The target is a DUF2795 domain-containing protein from Actinoplanes: MNFGDMSFHGGIQNFGGQNTNTQNNYAAPGDQVRGLLTAIRDEHPDPSYADREIAAIRGEIADGTPEARGHVQSRLRQLAASAGSTRTVVEAAAAIGAIVAGHWPL

The starting binder is a 117-residue nanobody: QVQLQESGGGLVQAGGSLRLSCKASGIPVFAYPMTWYRQAPGKERELVALIGLAGNTETVDSVKGRFTISRDNVQNTVYLEMNNLKPEDTAVYYCNAYRPRSGLDYWGQGTQVTVSS

Computed backbone of the complex, before any changes:
Amino acid sequence: MNFGDMSFHGGIQNFGGQNTNTQNNYAAPGDQVRGLLTAIRDEHPDPSYADREIAAIRGEIADGTPEARGHVQSRLRQLAASAGSTRTVVEAAAAIGAIVAGHWPL
Amino acid sequence: QVQLQESGGGLVQAGGSLRLSCKASGIPVFAYPMTWYRQAPGKERELVALIGLAGNTETVDSVKGRFTISRDNVQNTVYLEMNNLKPEDTAVYYCNAYRPRSGLDYWGQGTQVTVSS
Repeated sequence: MNFGDMSFHGGIQNFGGQNTNTQNNYAAPGDQVRGLLTAIRDEHPDPSYADREIAAIRGEIADGTPEARGHVQSRLRQLAASAGSTRTVVEAAAAIGAIVAGHWPL
Repeated sequence: QVQLQESGGGLVQAGGSLRLSCKASGIPVFAYPMTWYRQAPGKERELVALIGLAGNTETVDSVKGRFTISRDNVQNTVYLEMNNLKPEDTAVYYCNAYRPRSGLDYWGQGTQVTVSS
């Protein structure tokens, strides 16, 4: 974990903008995957590549076959491998991988 | 609106325990690196513990073995369990959600922890 950047980020922010009444959505495996894919999109060093891979992952999730599950896992590994030193992307990809291993189809 | 709200602070004797809570609204805590910081009077704000998106945790050496960070995705809440508290743990404790590449940086308003000797 890289503490350097976090040590000097100050400020308190209380902004609206996200869904505050979706506690069930946060708990459901599909909702967790959607939030984690957003984290990958926001933090991946190659946004165009990440956007294409995430769209493909969403399509495989909609397909829902055992083969599609394997394709999702392969794409997550490629997203993580291309993340450079971006721990958020690597961790999000790992979290999604664990969810789809245990909860498929979503 | 994104809001982080800390609670659970208070006055406790040395050797005691507290559990801090950071309730989030507007963001899912599982999709952000979530960090507890603390700031003692006259000192710089310092990192205490972090929980990553994969559930991985890290704590600084000064609190290792005494403090535990955890997350409840259903309640959308991050916790800091503090055991064997010492007077040097006295500080305002802050919850933070931070995504460095996208520049998202959310902070709670803090909760006071006071440990009497």

The site spans two helical stretches of the target, Q32 to E43 and R87 to I99, and loop residues such as H9 and Y26. Numbering runs sequentially along each chain, not by an antibody scheme, and all mutations are in the binder. Every structure and outcome here is a computational prediction, untested by experiment.

F30 in CDR1 rests against target Y26, Q32, G35 and L36. Does F30I damage the interface? No, it is predicted to benefit binding, and this design becomes the template, the best so far, on which further mutations are made. I30 keeps target Q32 and L36, while the binder shifts and its G26 and I27 backbones hydrogen-bond to target Y26. Removing the ring may let the loop settle there.

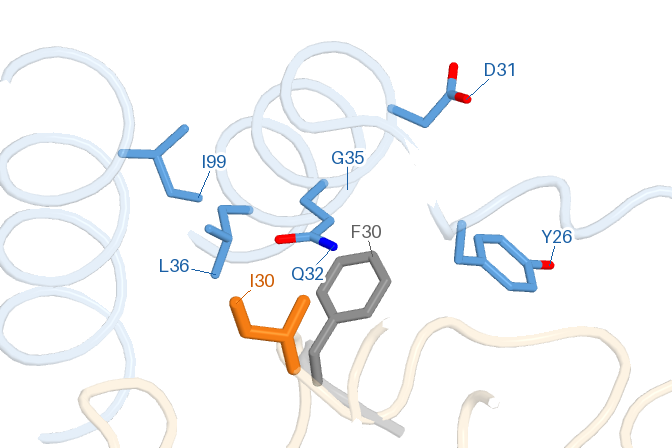
F30I is shown with the old side chain gray, the new one orange, and target residues, including Y26, Q32 and L36, blue. Here and below, any dashes link polar atoms that lie close in one sampled model; the description keeps to bonds found in a majority of the models.

Y98 in CDR3 lies against target H9. How does Y98A compare with the template? It probably underperforms badly. No reliable pose emerges, so it is unclear whether that contact is the reason.

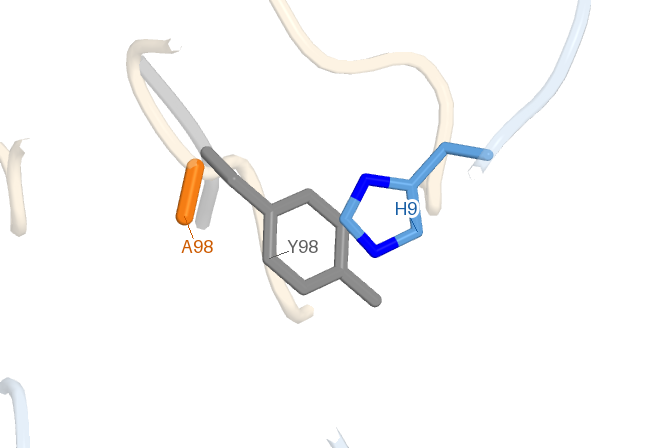
Y98A is overlaid on the template pose beside target H9.

The backbone of I27 in CDR1 bonds to target Y26. Is binding weaker or stronger with I27M? Much weaker, by prediction, with no dependable pose. A backbone bond does not explain this, though the branched side chain may help shape the loop.

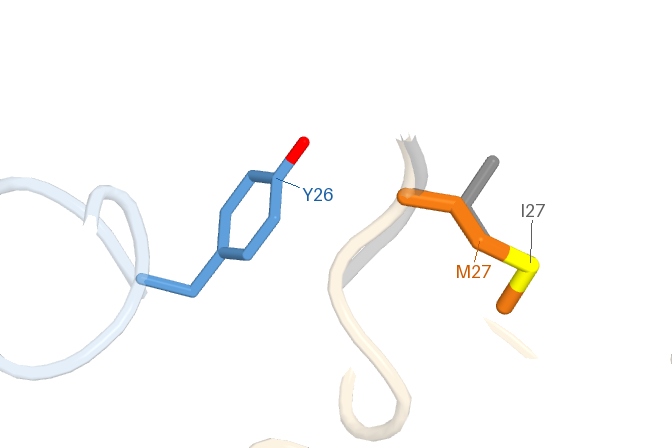
I27M is overlaid on the template pose beside target Y26.

L53 in CDR2 nestles among target L36, T88, E91 and A92, its backbone bonded to E91. Is predicted affinity lower or higher after L53Y? Far lower. Tyrosine reaches target A39 and E43, but binder E58 loses its salt bridge to target R87, and binder I27 and R101 lose backbone hydrogen bonds. The larger ring may disturb the fit elsewhere.

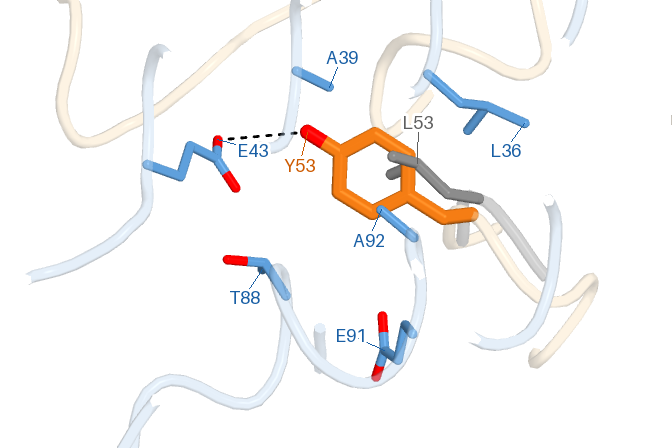
L53Y appears among target L36, A39, E43, T88, E91 and A92.

P100 in CDR3 only grazes target E43 and T88. Would the nanobody bind better or worse after P100W? Far worse, in the prediction, and its placement is uncertain. Proline may brace the loop, or tryptophan may lack room.

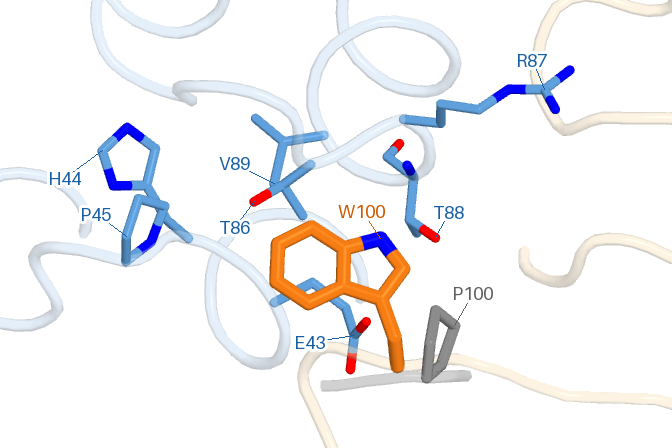
P100W is overlaid on the template pose near target E43, P45 and T88.

T59 in CDR2 just brushes target F3. Is T59L favourable for binding? It is predicted to be neutral, and the template stays. Leucine finds no lasting contact, suggesting a peripheral position.

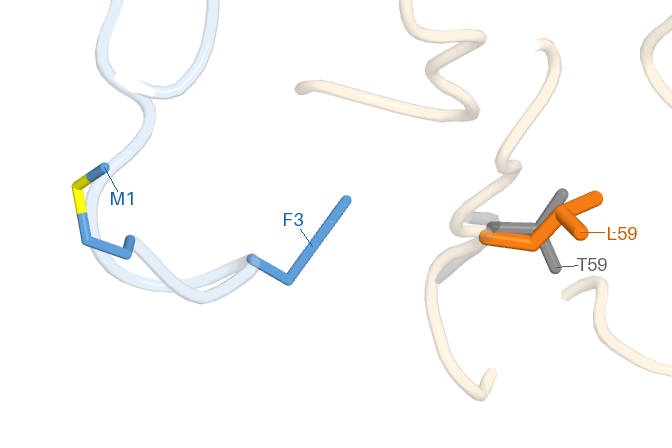
T59L appears near target M1 and F3.

N56 in CDR2 hydrogen-bonds to target E91, and D105 in CDR3 touches and bonds to target H9. Does N56V/D105T damage the interface? Yes, predicted binding suffers greatly, and no convincing pose remains. Lost polar contacts are a plausible cause, but neither mutation can be singled out.

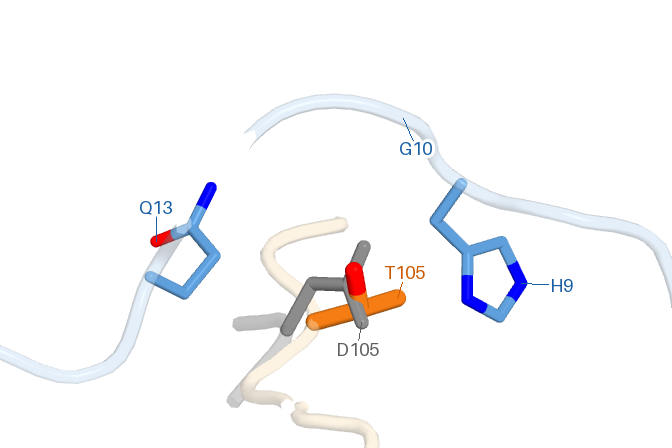
D105T is overlaid on the template pose near target H9, G10 and Q13.

G52 in CDR2 makes faint contact with target E91. How does G52D measure up to the template? It probably falls far short. With no trustworthy pose, one can only infer that an added acid crowds the loop or repels that glutamate.

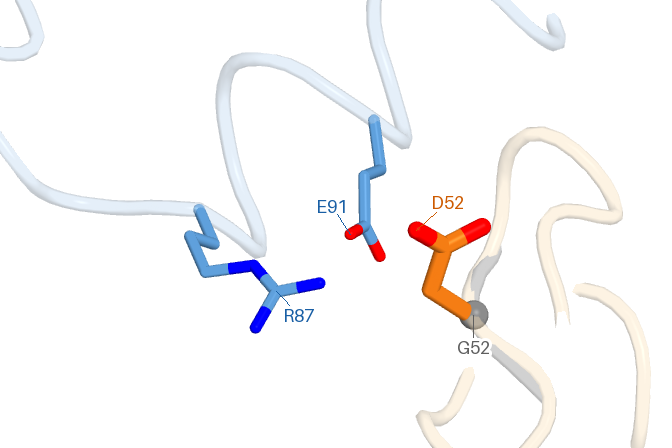
G52D is overlaid on the template pose near target R87 and E91.

A31 in CDR1 sits against target G35, and A54 in CDR2 against target E91. Is binding weaker or stronger with A31W/A54F? It is expected to be far weaker, and no clear binding mode emerges. Either ring may be too large for a spot so close to a helix.

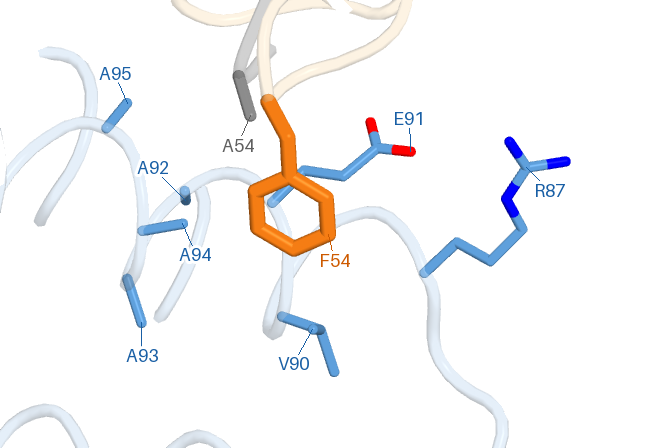
A54F is overlaid on the template pose near target E91, A94 and A95.

Binder Y98 still leans on target H9. Is computed affinity lower or higher after Y98H? Higher, so the template becomes F30I/Y98H. The pose shifts and histidine has no persistent target partner, so direct contacts do not explain the gain. Packing against target H9 from here is evidently dispensable.

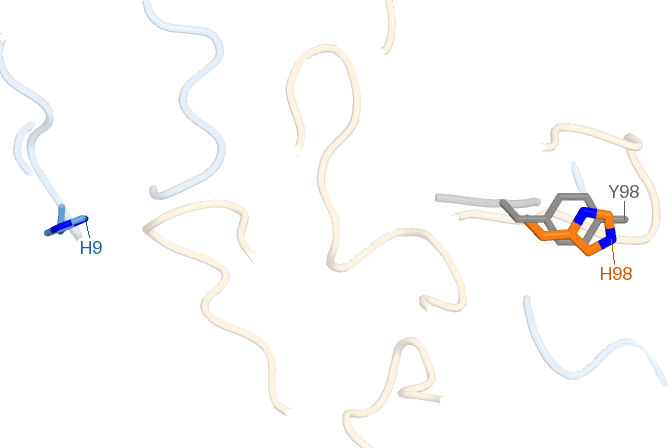
Y98H appears with target H9.

Binder L53 bridges the two helices, touching target L36, T88, E91 and A92. Would binding be better or worse after L53V? Much worse, as modelled. Valine keeps target E91 and A92 but misses L36 and T88. The shifted binder gains hydrogen bonds through A54 and R101, yet loses the one from N56 to target E91. With tyrosine also faring poorly, leucine's size and shape seem to matter.

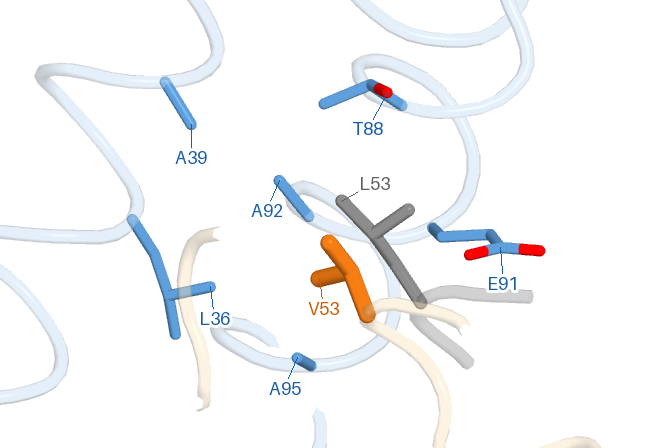
L53V appears with target L36, T88, E91 and A92.

Binder I30 touches target Q32 and L36, while binder D105 now has no stable partner. Is I30Y/D105N favourable? It is predicted to be neutral and is not kept. Y30 retains those contacts, adds packing with target Y26, and bonds to the backbones of target Y26 and D31. As the pose moves, however, binder I27 loses its backbone bond and binder A31 its packing, so gains and losses may cancel. N105 stays unengaged.

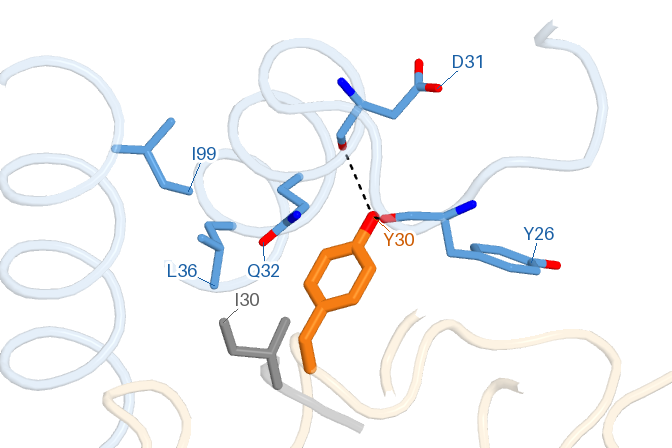
I30Y appears with target Y26, D31, Q32 and L36.

P33 in CDR1 skims target T88, and P100 in CDR3 skims target E43 and T88. Does P33L/P100A harm the interface? Yes, computed binding suffers severely, leaving no credible pose. Altered loop shape is a possible cause. Both designs that replace P100 fare badly, although P33L could contribute here.

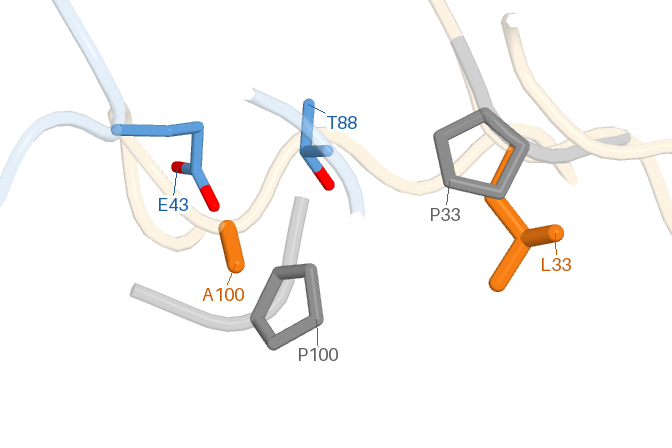
P33L/P100A is overlaid on the template pose near target E43 and T88.

Binder N56 hydrogen-bonds to target E91. How does N56K fare against the template? It probably underperforms. Lysine might seem a natural partner for glutamate, but in the shifted pose it lies near target R87, where like charges presumably repel.

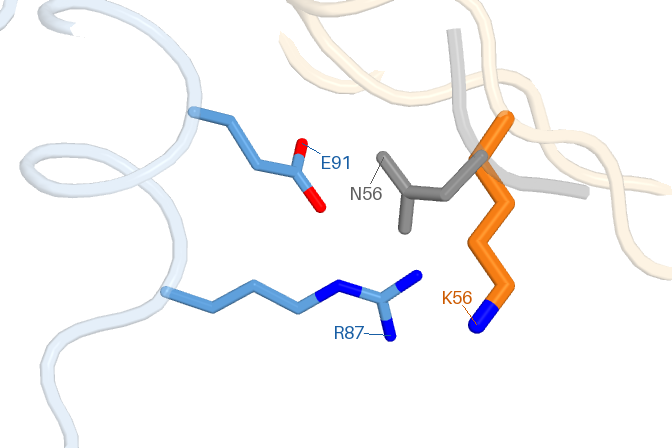
N56K appears with target R87 and E91.

Binder I30 meets target Q32 and L36, and its neighbour A31 meets target G35 and L36. Is binding weaker or stronger with I30F/A31V? Weaker, by prediction. V31 keeps alanine's contacts and F30 adds target Y26, but the binder moves and I27 loses its backbone bond. That bond is missing in every design with a ring at position 30, which suggests a cause without excluding a role for valine.

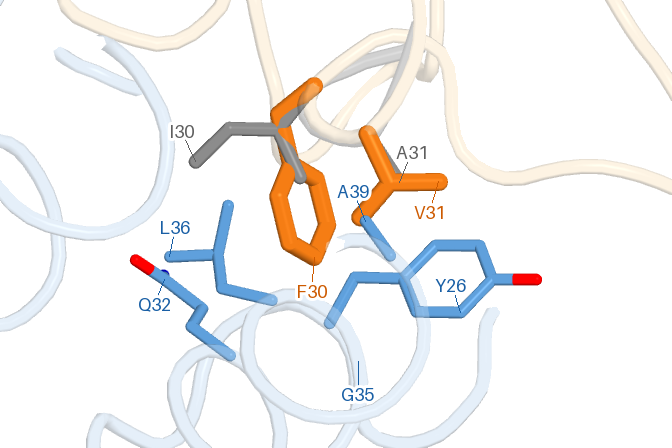
I30F/A31V appears near target Y26, Q32, G35 and L36, with the old binder overlaid on the new pose.

Binder P33 lightly touches target T88, and binder H98 has no consistent contact. Is predicted affinity lower or higher after P33S/H98A? Higher, and both mutations are kept. Neither new residue steadily engages the target, but the pose adjusts: binder R99 gains hydrogen bonds to target T38 and the G35 backbone, and binder N56 packs against target E91. Since alanine at 98 fares badly with P33 present, serine appears to make it acceptable, perhaps by letting the loops rearrange.

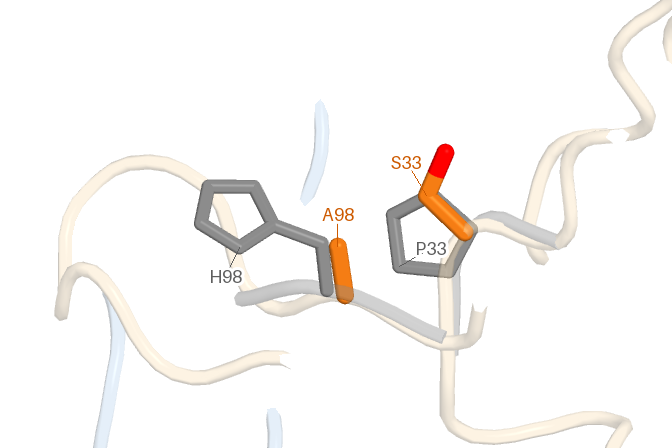
P33S/H98A is shown with the old binder overlaid on the new pose and no target residue near enough to draw.

The best design overall is F30I/P33S/Y98A, predicted to bind far better than the start, with a confidently modelled interface: QVQLQESGGGLVQAGGSLRLSCKASGIPVIAYSMTWYRQAPGKERELVALIGLAGNTETVDSVKGRFTISRDNVQNTVYLEMNNLKPEDTAVYYCNAARPRSGLDYWGQGTQVTVSS

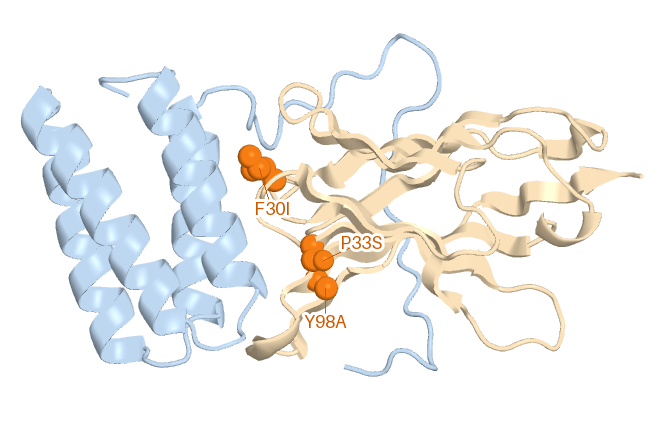
The final complex shows the target in pale blue, the binder in pale orange, and side chains changed from the start as orange spheres.

The predictions favour a binder that engages this target with all three loops. In CDR1, isoleucine at 30 and a small residue at 31 cover target Q32, G35 and L36, while the backbone at 26 and 27 bonds to target Y26. In CDR2, leucine at 53 spans the helices, neutral N56 bonds to target E91, and acidic E58 pairs with target R87. In CDR3, basic R99 pairs with target D42, and R101 and S102 hydrogen-bond to target E43. Away from direct contact, serine at 33 and alanine at 98 are favoured as a pair.

The predictions also favour keeping binder I27, G52 and P100. They argue against resizing L53, placing a positive charge at 56, or putting large rings at 31 and 54 together. A new side-chain contact seems to offer little when it costs established bonds elsewhere.